# Editing a minibinder against a Lar family restriction alleviation protein

Target, from Bifidobacterium: MNDITLGKCPFCGGRVSSAVESGREGALVAYWCVRPVCENGCPVGRMADGWDDLHVGYGGDPGPDVVGTDLAAKWAGVCGTLARPRPCPRCGGRPAFVAANAVLCFGCPDDGLVKSEADTTLLGLVVRWNGEAAAAESAGRRQAELEAECAILNRAYWPDRFKNEWG

Starting binder: MPKVPEGDEILLQLPVRYDGRFYEAILFRNKKGEYLIRVYDENGNVIRDKRTLRKYAELVKKYLKLMGFNTENLEIYLALQ

In silico complex, binder last:
């Protein structure tokens, strides 16, 4: 089995498919999504670390139907994450994910801005935001006795298409 | 269907994911040289709510500042059409 349908694109709602690779370590068999592709060209397949985690493993080979179903379920979980990103740990508001390289809050001042410097998909930006927001929330709870401030995620990315001059 | 009036120049098209929905914020320049913001919802409809458009104008300015552009003299008008 080399290609499967994963489900809906989190950016456009179109169909997403992926190449699937497999590997064996002793009795264990693992399957990985390798090349997610949106039918409309949305940048679904890339984040620095995201697609390395989109995999399933087994004690034996369960067959392609089980593998495809399990990978699609993981994809659906990631898309659910995209639908409900964690709120900003500083202001509690919902973040805006802009151009796959920035997380911005409408209600935060400029210092609540985050950009990604990695070559990141929008999916990867949201997953990374969720992890960092959760870490910041945990740190803030440990400092609640100190009336502590919250941490803002500091990831950034430079897209080539936005290198325009403003005169 | 053109995203901005004919003769106007698109400067930036930003896909935005917010509150589980997709938007497209478009910064463009009219024939007078004024900068304007237009926002499409995920169904392709133009957002006409002034409060929402002001929020996206500020978001675009924040984005440009984050990307290293000087926005101090950037005035963005609302495209209400």
């Amino acid at each position: 089995m080399n290609d499967i349908t994963l489900g809906k694109c989190p950016f456009c709602g179109g169909r997403v498919s992926s190449a699937v690779e497999s590997g064996r370590e002793g009795a264990l068999v693992a399957y990985w999504c390798v090349r997610p592709v949106c039918e409309n060209g949305c940048p679904v397949g890339r984040m620095a670390d995201g697609w390395d985690d989109l995999h399933v493993g087994y004690g034996g080979d369960p067959g392609p139907d089980v593998v495809g179903t399990d990978l699609a379920a993981k994809w659906a979980g990631v898309c659910g994450t995209l639908a409900r990103p964690r709120p900003c740990p500083r202001c509690g508001g919902r973040p805006a994910f802009v151009a796959a390289n920035a997380v911005l809050c409408f209600g935060c001042p400029d210092d609540g801005l985050v950009k990604s410097e990695a070559d990141t998909t929008l999916l990867g930006l949201v997953v990374r935001w969720n992890g960092e927001a959760a870490a910041a929330e945990s740190a803030g709870r440990r400092q609640a006795e100190l009336e502590a401030e919250c941490a803002i995620l500091n990831r950034a990315y430079w897209p080539d298409r936005f290198k325009n001059e403003w005169g | 269907m053109p995203k901005v009036p004919e003769g106007d120049e698109i400067l930036l098209q930003l896909p935005v994911r917010y509150d589980g929905r997709f938007y497209e914020a478009i910064l463009f320049r009219n024939k007078k040289g004024e900068y304007l913001i237009r926002v499409y919802d995920e169904n392709g409809n133009v957002i006409r709510d002034k409060r929402t458009l002001r929020k996206y104008a500020e978001l675009v300015k924040k984005y440009l500042k984050l990307m290293g552009f000087n926005t101090e003299n950037l005035e963005i008008y609302l495209a209400l059409q």

All structures and outcomes here are computed predictions, and none was checked experimentally.

## Round 1: leucine 11 to alanine, phenylalanine 22 to glutamine, leucine 59 to phenylalanine

These three binder edits were predicted to diminish binding sharply, leaving no reliable pose. Binder Leu11 had no consistent target contact, but Phe22 had rested against target Phe11, and the helical Leu59 against target Ala96, Leu104 and Phe106. Either hydrophobic contact could have suffered.

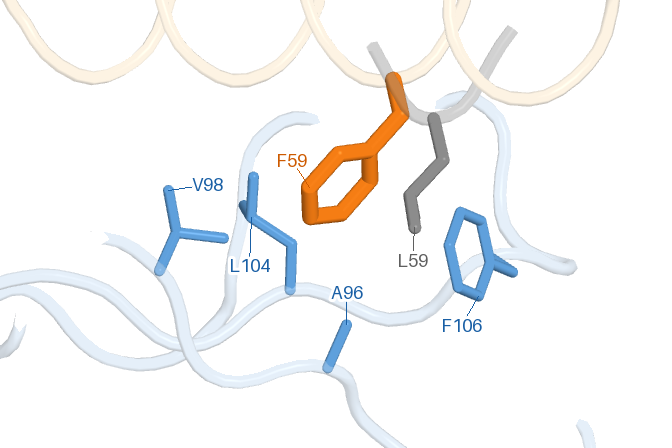
Leucine 59 to phenylalanine, old side chain gray and new orange, with target Ala96, Val98, Leu104 and Phe106 in blue. The close-ups each come from a single predicted structure, whose polar contacts are dashed; the text follows the consensus of the predictions, so the two can differ.

## Round 2: leucine 59 to lysine

Predicted affinity was far lower with lysine, and the model could not place the binder confidently. Burying a charge against target Leu104 and Phe106 probably cost too much, as neither could replace the water around it.

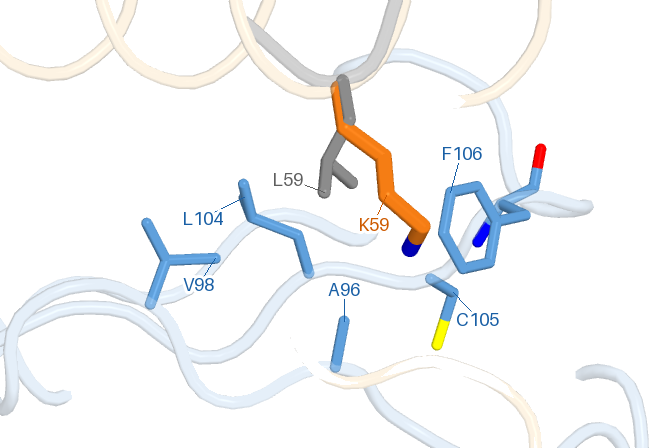
Leucine 59 to lysine, overlaid on the earlier pose, with target Ala96, Leu104 and Phe106.

## Round 3: tyrosine 56 to tryptophan

Tryptophan was computed to be favorable, and this became the best design so far. Both residues reached target Phe106 from the binder's helix, but the larger ring may have covered it better. Binder Leu59 lost its contact with target Ala96 along the way.

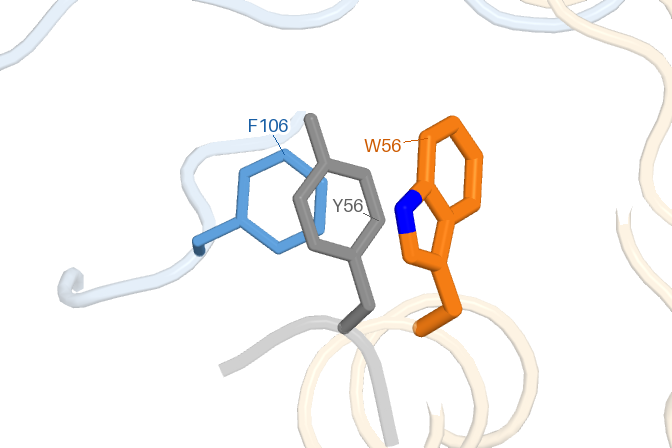
Tyrosine 56 to tryptophan, beside target Phe106.

## Round 4: proline 15 to valine, leucine 59 to glutamine, lysine 65 to isoleucine

The combination was expected to hurt badly and gave no dependable pose. Binder Pro15 had lain against target Ala99, and Lys65 had formed a salt bridge with target Asp110. Removing that charge while making position 59 polar may have weakened the helix's hold.

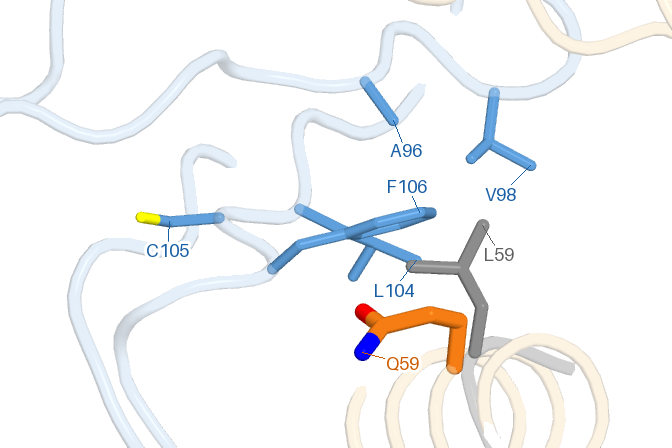
Leucine 59 to glutamine, near target Ala96, Leu104 and Phe106.

## Round 5: leucine 14 to tryptophan, glutamate 42 to tyrosine, leucine 66 to phenylalanine

This set was computed to be strongly unfavorable, with the binder's placement uncertain. Binder Leu14 had touched target Val98, Leu66 had met target Leu113 and Lys115, and Glu42 had only grazed target Phe11. Crowding by the new rings was plausible, though none was tried alone.

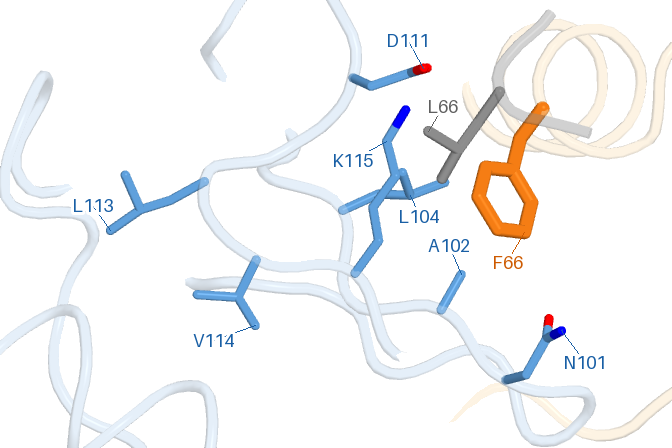
Leucine 66 to phenylalanine, near target Leu104, Leu113 and Lys115.

## Round 6: leucine 14 to lysine, aspartate 19 to proline, leucine 59 to valine

Predicted affinity fell steeply, and no trustworthy pose emerged. The edits put a charge by target Val98, removed the acid that paired with target Arg94, and shortened the side chain facing target Leu104 and Phe106. Any of these could have been responsible.

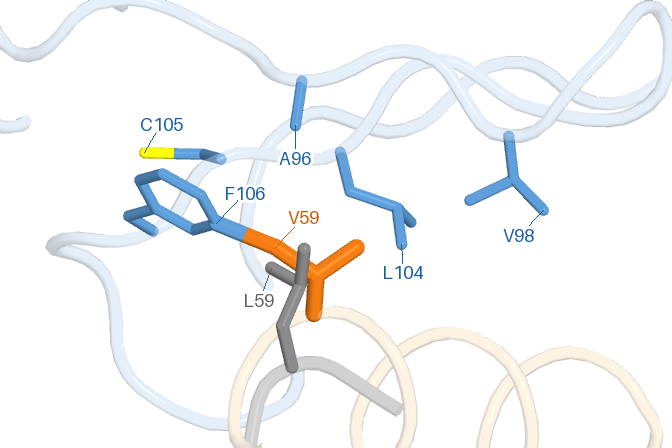
Leucine 59 to valine, near target Ala96, Leu104 and Phe106.

## Round 7: leucine 14 to valine

Valine left predicted affinity essentially unchanged and was not kept. It preserved the contact with target Val98 and added Ala99, while binder Leu59 regained target Ala96 and binder Arg17 shifted its contacts. A smaller hydrophobic residue apparently sufficed on this stretch of strand.

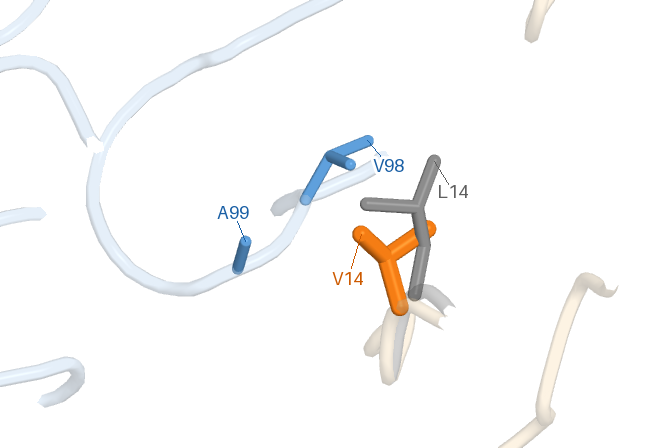
Leucine 14 to valine, with the old binder overlaid on the new pose, beside target Val98 and Ala99.

## Round 8: arginine 17 to tyrosine

This edit was predicted to boost binding greatly and was carried forward. Arginine, on the binder's first strand, had lain against target Leu82 and Leu122 and hydrogen-bonded to the backbones of Leu82 and Phe97. Tyrosine kept all of that and also packed against Phe97, so a neutral ring likely suited this greasy site better than a charge. Binder Tyr18 also gained contact with target Pro95, and binder Phe22 with target Arg46.

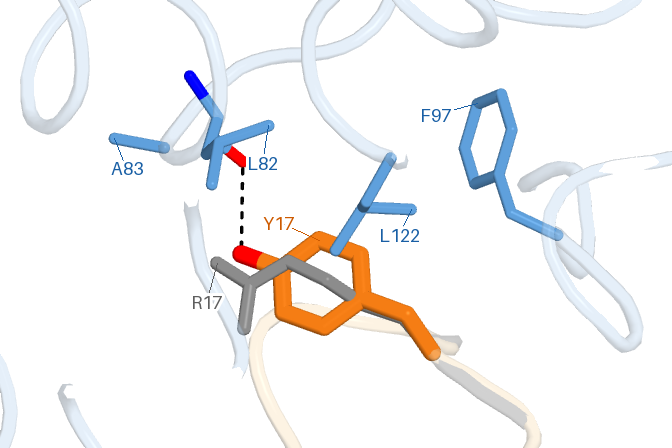
Arginine 17 to tyrosine, with the old binder overlaid on the new pose, among target Leu82, Ala83, Phe97 and Leu122.

## Round 9: proline 15 to leucine, tyrosine 18 to phenylalanine, glycine 68 to aspartate

Together these were expected to hurt. Binder Leu15 traded packing on target Ala99 for Arg46, and Phe18 kept the tyrosine's contacts. Binder Asp68 made a new salt bridge with target Lys115, but the one from binder Lys65 to target Asp110 disappeared. The contacts pointed to no clear cause.

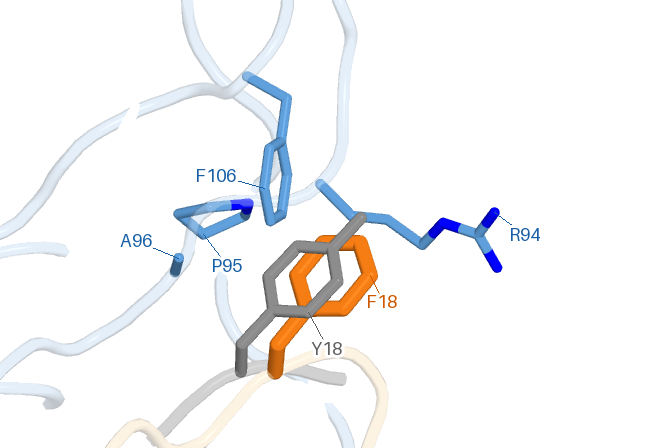
Tyrosine 18 to phenylalanine, against target Arg94, Pro95, Ala96 and Phe106.

## Round 10: phenylalanine 22 to tyrosine

Predicted affinity was lower with the added hydroxyl. From the binder's second strand, phenylalanine had nestled among target Phe11, Pro43, Arg46, Met47 and Leu122, whereas tyrosine retained only Phe11 and Pro43. The pocket seemed too snug or too nonpolar for it.

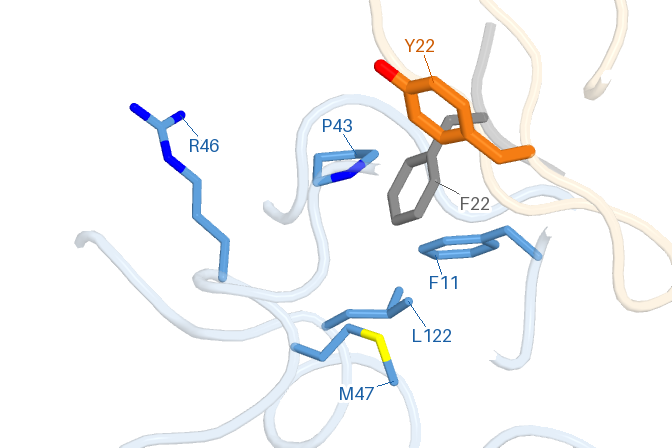
Phenylalanine 22 to tyrosine, with target Phe11, Pro43, Arg46, Met47 and Leu122.

## Round 11: tyrosine 63 to threonine

Threonine was computed to be unfavorable. The tyrosine had extended from the binder's helix over target Val98, Ala102 and Leu104 and hydrogen-bonded to Asn101. Threonine, probably too short for either job, touched target Trp158 instead. New contacts from nearby binder residues to target Leu104, Trp158 and Trp166 did not compensate.

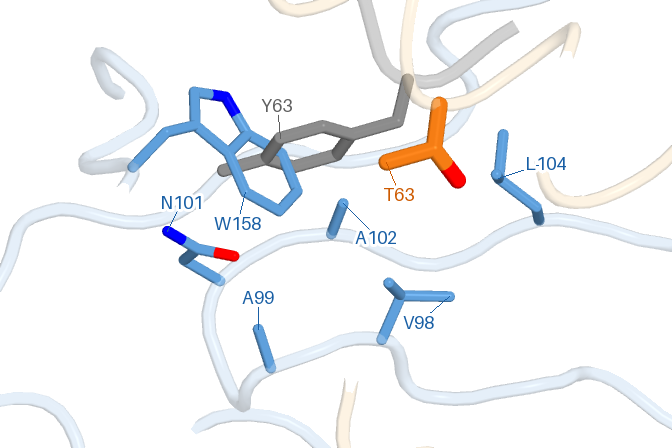
Tyrosine 63 to threonine, with target Val98, Asn101, Ala102, Leu104 and Trp158.

## Round 12: tyrosine 18 to isoleucine

Isoleucine was predicted to diminish binding greatly. It still met target Ala96 and Phe106 but lost Arg94 and Pro95, and binder Lys65 lost its salt bridge to target Asp110. Since phenylalanine had preserved the local contacts, a ring's reach and flat face likely mattered.

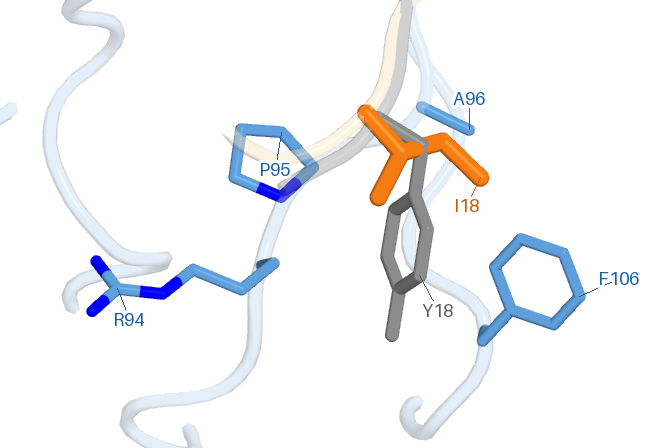
Tyrosine 18 to isoleucine, with the old binder overlaid on the new pose, beside target Arg94, Pro95, Ala96 and Phe106.

## Round 13: proline 15 to serine, valine 16 to glutamate, aspartate 19 to alanine

These edits were expected to hurt severely, and the pose became unreliable. They replaced the binder's nonpolar contacts to target Ala99 and Val98 with polar groups and deleted the salt bridge to target Arg94. Their separate costs remained unknown.

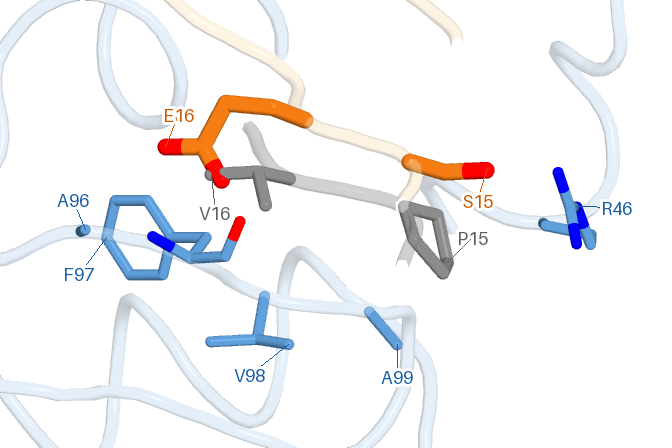
Valine 16 to glutamate and proline 15 to serine, near target Arg46, Phe97, Val98 and Ala99.

## Round 14: tyrosine 23 to aspartate

Predicted affinity was much lower with aspartate. The contacts did not explain this, since tyrosine had merely brushed target Arg46 and aspartate had no lasting partner. As a poor strand former, aspartate may have unsettled the binder's own sheet.

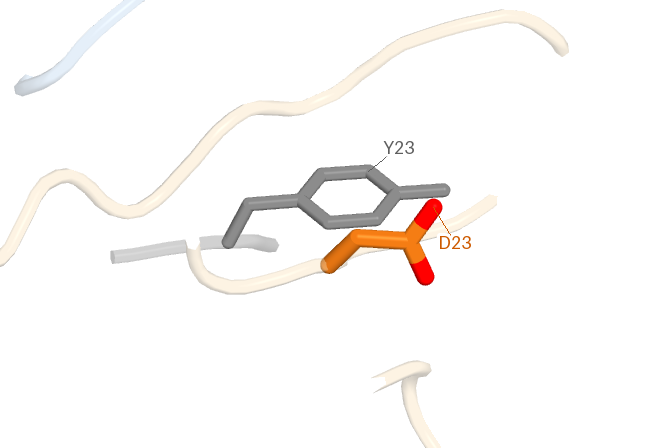
Tyrosine 23 to aspartate, with no target residue close enough to draw.

## Round 15: proline 15 to glutamate, asparagine 45 to arginine, lysine 55 to alanine

The trio was computed to be favorable and joined the best design so far. Binder Glu15 stopped packing on target Ala99 but kept the backbone hydrogen bond to it, and formed a salt bridge with target Arg46. Binder Ala55 still touched target Phe106, and position 45 stayed off the interface. The charge pair was a plausible contributor, but was never isolated.

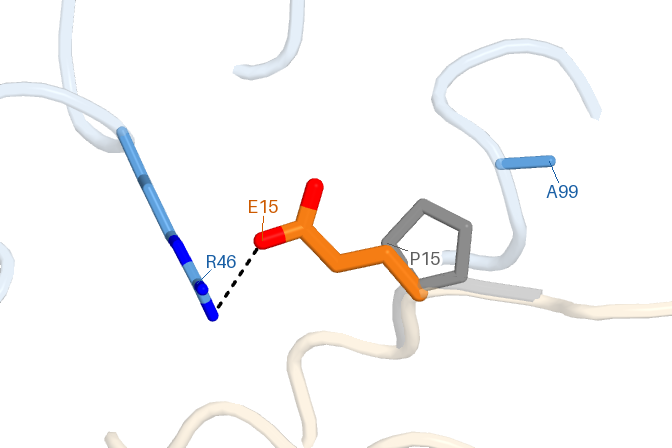
Proline 15 to glutamate, beside target Arg46 and Ala99.

## Round 16: glutamate 15 to aspartate, phenylalanine 22 to tyrosine, aspartate 49 to serine

A large drop in affinity was predicted for this set. Binder Asp15 kept the salt bridge to target Arg46 but no longer packed against it, and Tyr22 lost target Arg46 and Met47. Position 49 had no steady partner either way. Tyr22 probably contributed, given round 10, and the shorter acid may have added to the cost.

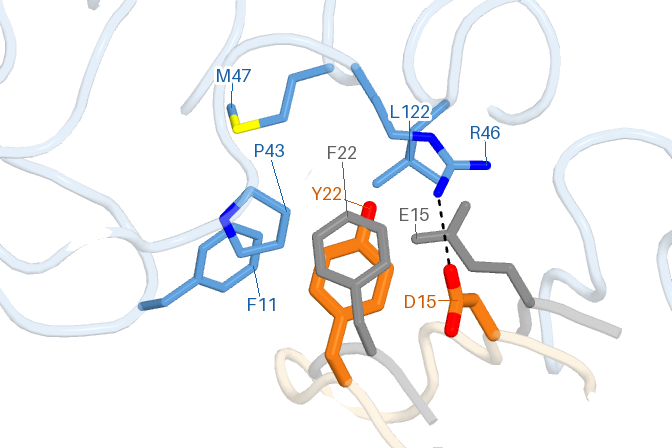
Phenylalanine 22 to tyrosine and glutamate 15 to aspartate, with target Phe11, Pro43, Arg46, Met47 and Leu122.

## The resulting design

The best design overall came from round 15, with a confidently modelled interface and far higher predicted affinity than the start. It carried Glu15, Tyr17, Arg45, Ala55 and Trp56.

Final binder: MPKVPEGDEILLQLEVYYDGRFYEAILFRNKKGEYLIRVYDENGRVIRDKRTLRAWAELVKKYLKLMGFNTENLEIYLALQ

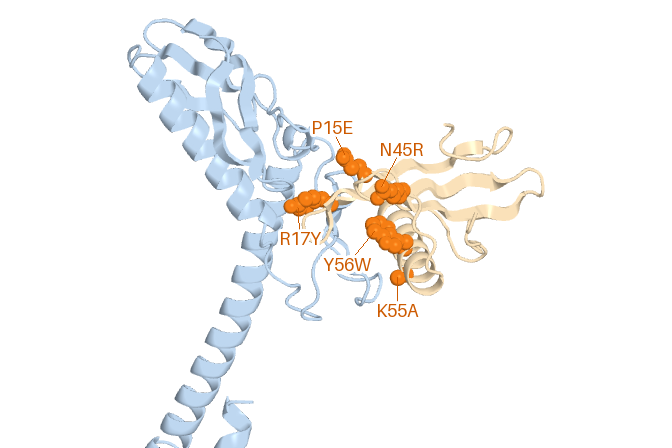
The final complex, target pale blue and binder pale orange, with side chains that differ from the start as orange spheres.

## What this target wants

The predictions favor a binder strand paired with the target backbone at Phe97 and Ala99. Along it, they favor modest hydrophobic residues at 14 and 16 against target Val98, tyrosine at 17 by target Leu82, Phe97 and Leu122, and a ring at 18 over target Arg94 and Pro95. On the next strand, binder position 22 does best as phenylalanine.

On the binder's helix, they favor Trp56 and Leu59 against target Phe106, Tyr63 reaching target Asn101 and Leu104, and the never-edited Lys62 hydrogen-bonding to the target backbone at Cys105, Phe106 and Cys108. Salt bridges from binder Glu15, Asp19 and Lys65 to target Arg46, Arg94 and Asp110 complete the modelled interface, though none was tested alone.

The predictions argue against a charge at binder position 59, a hydroxyl on the ring at 22, smaller side chains at 18 or 63, and aspartate at 23, even though that position hardly meets the target.